Substitutions in a minibinder against a glycosyl hydrolase family 92 protein

The target is a glycosyl hydrolase family 92 domain-containing protein from leotiomyceta.

Target sequence: MGAFLFFSVLGLFPVAGQNVYLINPSLVKEISIQHPVTGKRATVRCVNFDPAYREVYIQSARVNGEPWTRSWIGHEFFTEGWTLELTLGREESDWGKAPGDRPPSWTSS

Starting minibinder: NLEEELYRLEAFAYALLKALAEAAIAQGMKGGSIRVRFAIDGDPEDDIDAELTFSKEDDRVTFRMRRLN

However plausible they look, the structures and binding effects described here are computed, not measured.

The first round tries R37D. Binder Arg37, in the first strand, forms backbone hydrogen bonds with target Lys29 and Glu30 and rests against both. The substitution is predicted to be deleterious, so the starting design remains the baseline. Aspartate keeps the hydrogen bonds but loses the packing on Lys29, and its charge probably repels Glu30.

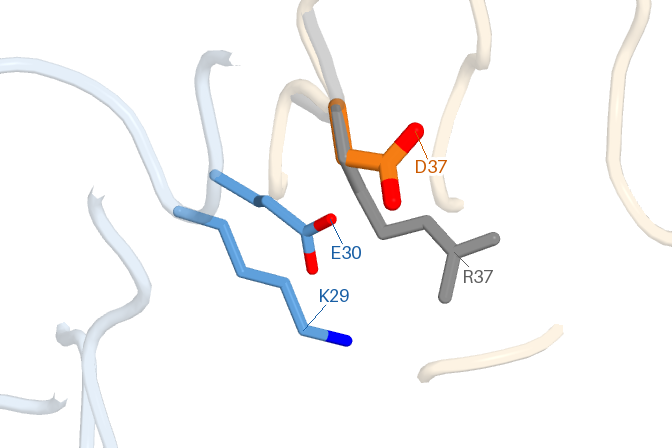
R37D beside target Lys29 and Glu30, with the old side chain gray, the new one orange and target residues blue. Dashes in these pictures mark polar contacts in a single prediction; the text counts only contacts that most of the models share.

D47E lengthens a binder loop residue that makes a salt bridge with target Lys29. The calculation strongly disfavors it. No reliable pose emerges, but since the charge is unchanged, side-chain reach or loop geometry may matter here.

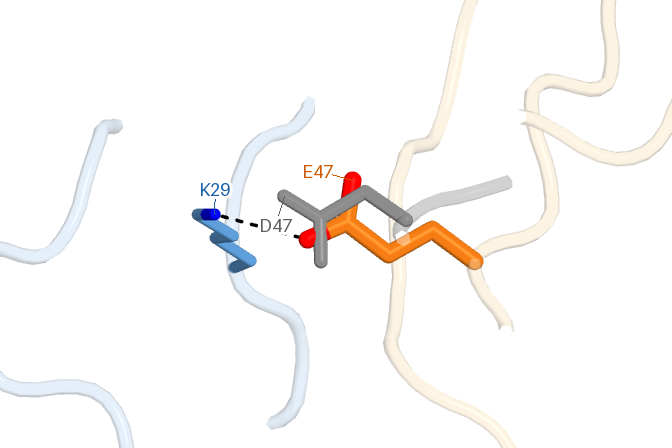
D47E with target Lys29.

Next comes A39L+I40W+E51M. Binder Ala39 sits in a loop against target Lys29, Phe49 and Pro51, its neighbor Ile40 grazes target Pro51, and Glu51 in the binder's second strand brushes target Arg41. The combination is inferior by the score. It cannot be placed with confidence; crowding in the loop is possible, but no single substitution can be blamed.

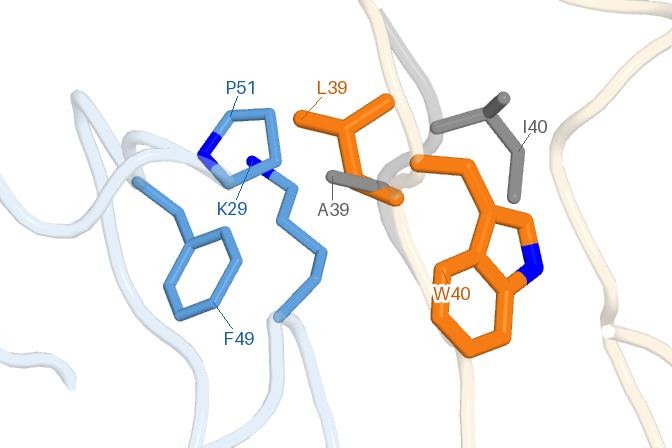
A39L+I40W with target Lys29, Phe49 and Pro51.

A23D changes a first-helix alanine lying against target Gly2 and Phe6. The result is a large predicted loss. There is no dependable pose to inspect, though burying a charge beside an aromatic ring could be costly in this setting.

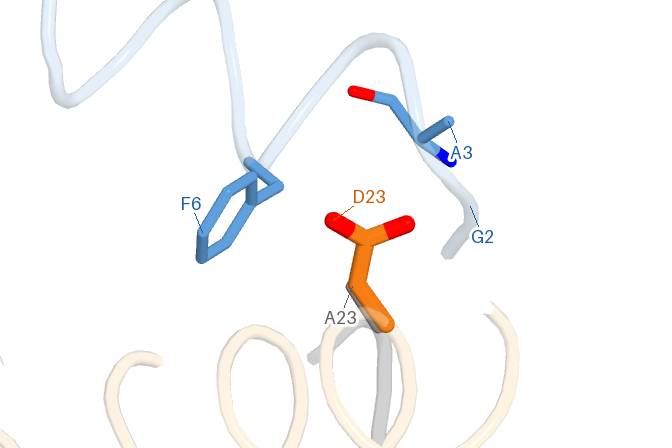
A23D laid onto the earlier design's pose, with target Gly2, Ala3 and Phe6.

One position along the helix, A24L enlarges a residue that scarcely reaches target Phe6. This is predicted to be beneficial and becomes the baseline. Leucine packs against Phe6, probably filling space that alanine left open, although binder Ala23 loses its contact with that ring and binder Met29 parts from target Ile33.

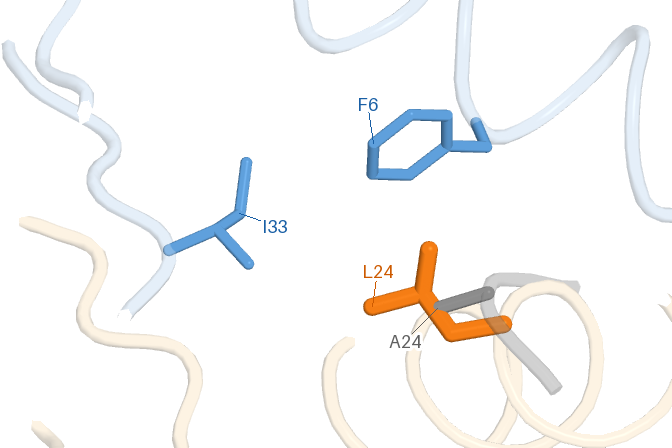
A24L with target Phe6 and Ile33.

S33I replaces a first-strand serine that hydrogen bonds to target Arg41 and pairs with the backbone of target Gln34. The calculation favors it, and it is carried forward. Isoleucine keeps the pairing and adds packing on Gln34, while binder Leu24 and Met29 both reach target Ile33. These contacts, and isoleucine's preference for strands, may outweigh the lost polar links to Arg41, including a salt bridge from binder Glu51.

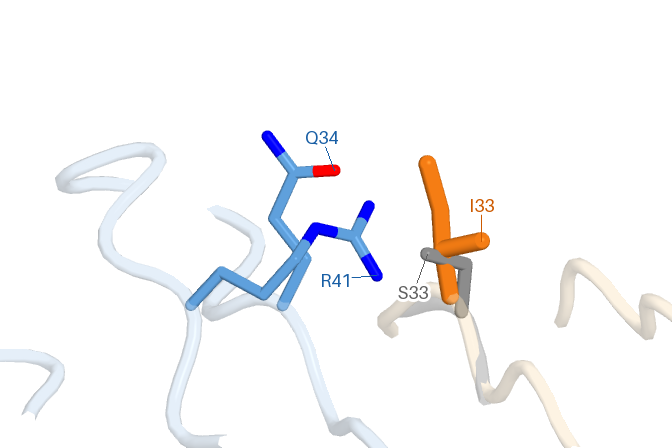
S33I with target Gln34 and Arg41.

The following round combines A23W+I33L+R37D. In the baseline, binder Ala23 touches target Gly2, binder Ile33 pairs with target Gln34, and binder Arg37 pairs with target Lys29 and Glu30. The set is predicted to be damaging. The binder adopts a different pose: its Trp23 meets target Ala3 and Phe7, its Leu33 only skims target Pro36, and its Asp37 pairs with target Ser32 and forms a salt bridge with target Arg41. The shifted strand pairing apparently fits less well.

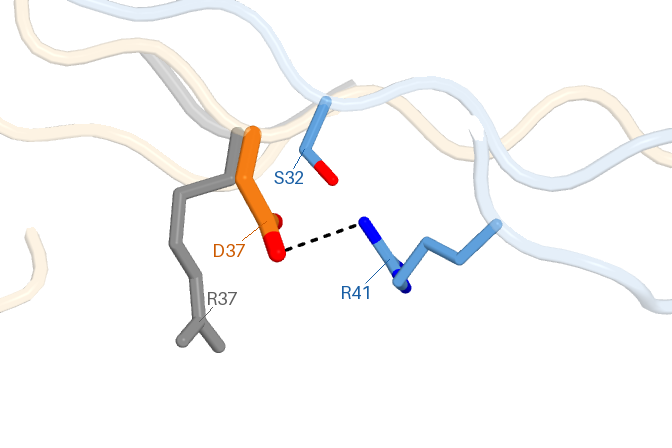
R37D with target Ser32 and Arg41, the old binder laid onto the new pose.

L20W alters a helix leucine nestled among target Leu5, Phe6 and Val9. The variant is far inferior by the score. Tryptophan keeps Phe6 but trades the other partners for target Ile31 and Ile33, suggesting that it is too bulky for leucine's niche.

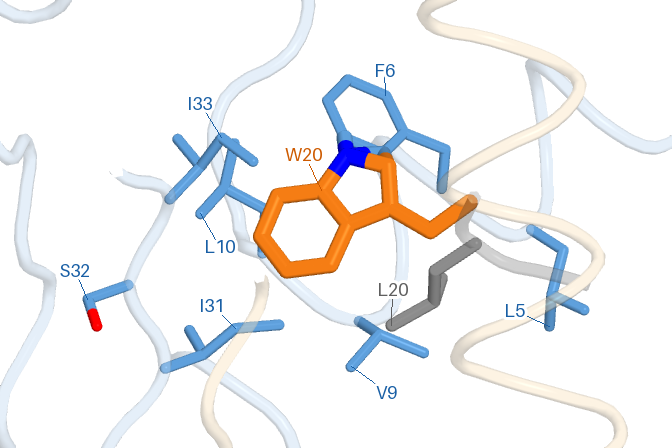
L20W with target Leu5, Phe6, Val9, Ile31 and Ile33.

A39P returns to the loop alanine that contacts target Lys29, Phe49 and Pro51. A large predicted loss follows. Proline has the same partners, but binder Leu20 and Leu24 both lose target Phe6 as the helix contacts rearrange. A stiffer loop may change how the whole binder sits.

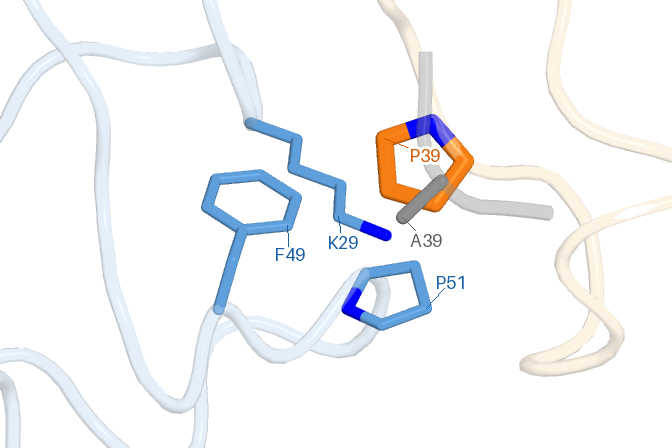
A39P with target Lys29, Phe49 and Pro51.

In V36N, the old strand residue lies against target Val28 and Ile31. The calculation disfavors the substitution. In an altered pose, asparagine touches target Val28 and Phe49 and hydrogen bonds to the backbone of target Lys29, which seems poor compensation for the nonpolar contact with Ile31.

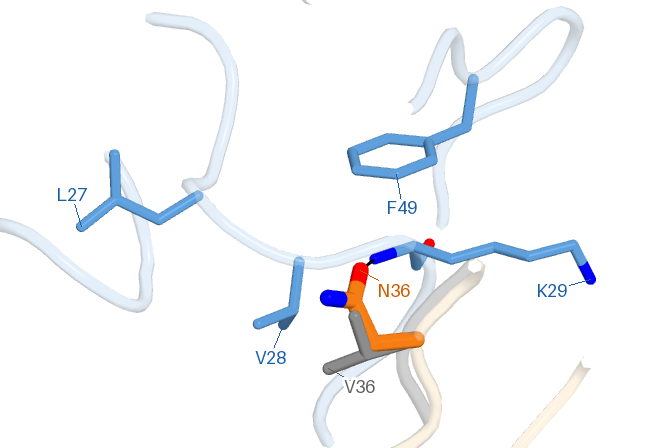
V36N with target Val28, Lys29 and Phe49, the old binder laid onto the new pose.

L20P revisits the leucine facing target Leu5, Phe6 and Val9. It is predicted to be severely deleterious. Proline retains only Phe6 and may also distort the helix. Both replacements tried here give up Leu5 and Val9, which points to the value of leucine's shape.

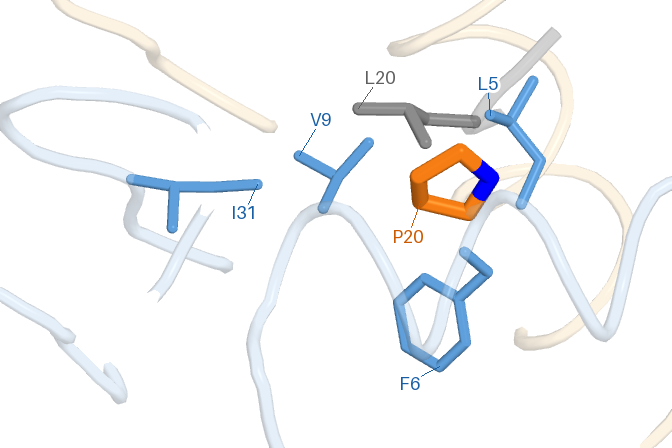
L20P with target Leu5, Phe6, Val9 and Ile31.

I34Q changes a strand residue that initially packed against target Ile31 and Ile33 but now only grazes target Ser32. By the score, it is much inferior. No trustworthy pose results, and so light a contact does not explain the loss; isoleucine may instead support the binder's own fold.

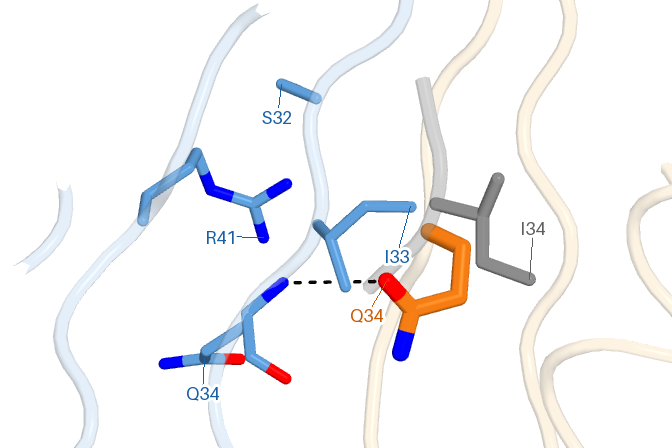
I34Q with target Ser32, Ile33, Gln34 and Arg41.

Q27L replaces a helix glutamine in faint contact with target Ala3, Phe6 and Phe7. This brings a predicted gain and joins the baseline. Leucine settles against Ala3, and its nonpolar side chain probably suits this hydrophobic patch better than an amide does.

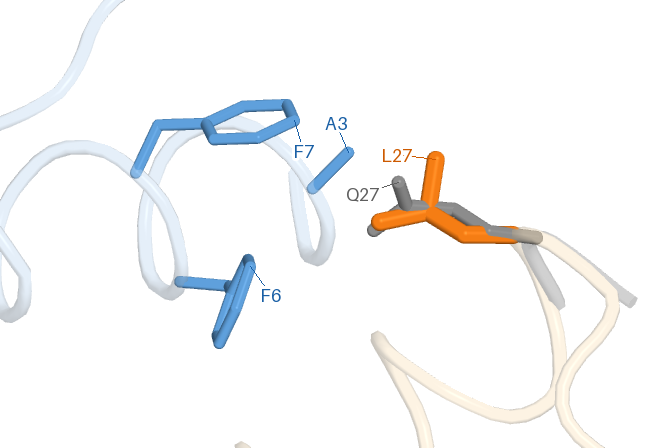
Q27L with target Ala3, Phe6 and Phe7.

Another round tests Y7D+A23D+V36I. Binder Tyr7, in the first helix, has no consistent target contact, while binder Ala23 touches target Gly2 and binder Val36 touches target Val28 and Ile31. The combination is predicted to be advantageous, and all three substitutions are kept. Asp7 still lacks a steady partner, and Ile36 keeps those of valine. Asp23 packs against target Ala3 and Phe6 and hydrogen bonds to the backbone of target Leu5 and Phe6, plausibly capping the start of that helix. A23D alone was strongly disfavored in the starting design, so either its new surroundings accommodate it or the accompanying substitutions offset its cost.

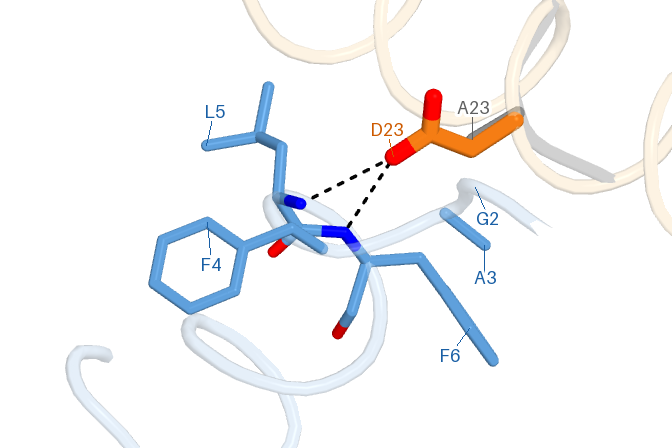
A23D with target Gly2, Ala3, Phe4, Leu5 and Phe6.

A19T+L24W+G32F spans helix and strand. Binder Ala19 brushes target Leu5, binder Leu24 rests on target Phe6 and Ile33, and binder Gly32 skims target Gln34 and Pro36. The calculation heavily disfavors the set. Thr19 meets target Gly2, Trp24 lies against target Phe6 and Phe78, and Phe32 hardly engages. Binder Leu20 loses target Leu5 and Val9, and binder Asp23 loses its hydrogen bond to Leu5, so the added bulk may displace the helix.

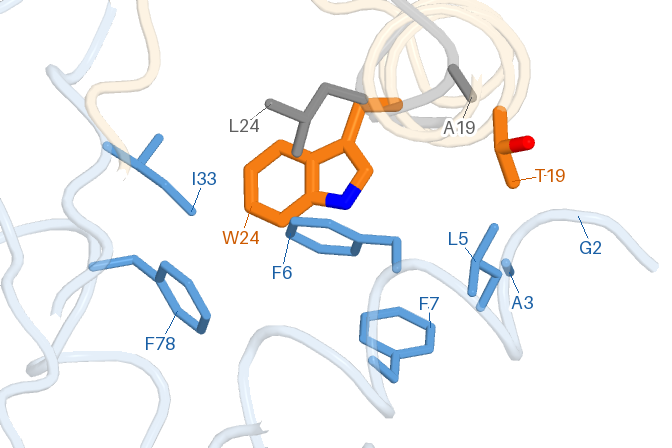
L24W+A19T with target Gly2, Leu5, Phe6, Ile33 and Phe78.

R35M replaces a strand arginine that pairs with the backbone of target Ser32 and lies near the like charge of target Arg41. It is predicted to be neutral, and the baseline keeps arginine. Methionine preserves the pairing and touches target Glu30, suggesting that the backbone matters more here than the charge.

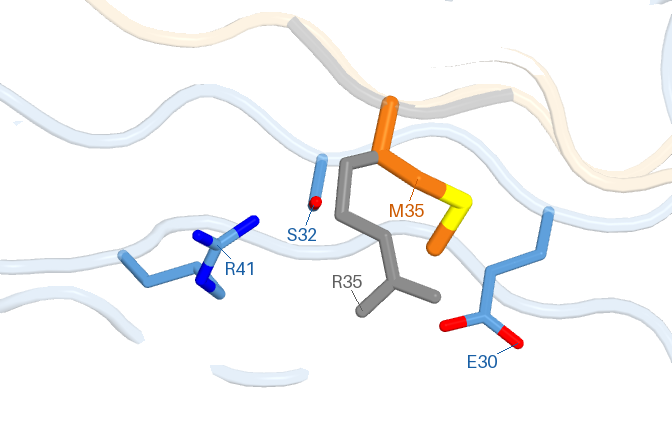
R35M with target Glu30, Ser32 and Arg41.

In M29I+R35Q+D47W, binder loop residue Met29 starts against target Ile33, binder Arg35 is paired with target Ser32, and binder Asp47 holds the salt bridge to target Lys29. Together they give a large predicted loss. Ile29 has no lasting contact, Gln35 keeps the pairing and hydrogen bonds to target Arg41, and Trp47 lies against target Lys29 and Phe49, which binder Ala39 no longer reaches. Losing the salt bridge and neighboring packing is a likely cause, though the substitutions are not tested separately.

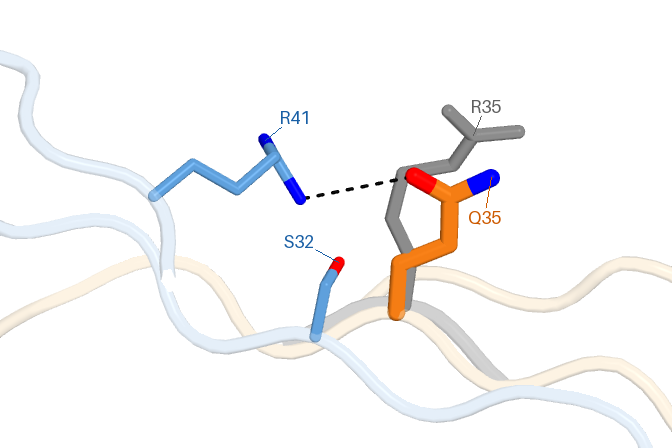
R35Q with target Ser32 and Arg41.

The best design overall carries Y7D+A23D+A24L+Q27L+S33I+V36I. It is far superior to the start by the score, and its interface is predicted with confidence.

Final minibinder: NLEEELDRLEAFAYALLKALAEDLIALGMKGGIIRIRFAIDGDPEDDIDAELTFSKEDDRVTFRMRRLN

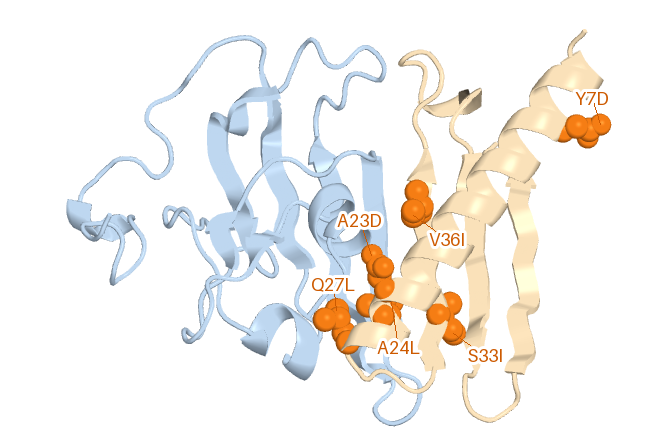
The final complex, with the target pale blue, the binder pale orange and side chains that differ from the start as orange spheres.

The predictions favor a binder that covers the target's nonpolar helix with leucines: Leu20 against target Leu5, Phe6 and Val9, Leu24 against target Phe6 and Ile33, and Leu27 against target Ala3, Phe6 and Phe7. Binder Asp23 can hydrogen bond to that helix's backbone, but it is favored only as part of a combination.

They also favor a strand whose positions 33, 35 and 37 pair with the backbone of target Gln34, Ser32, Glu30 and Lys29. On that binder strand, isoleucine suits positions 33 and 34, valine or isoleucine suits 36, and arginine is preferred to aspartate at 37, while 35 tolerates methionine. In the following loop, the calculation prefers a small Ala39 against target Phe49 and Pro51, and a short, acidic Asp47 beside target Lys29.

By the same predictions, the binder changes to avoid are proline at 20 or 39, tryptophan at 20, polar amides at 34 or 36, and even the conservative glutamate at 47. Every combination that introduces a tryptophan is also disfavored, suggesting that this surface rewards moderate, well-fitted side chains more than bulk.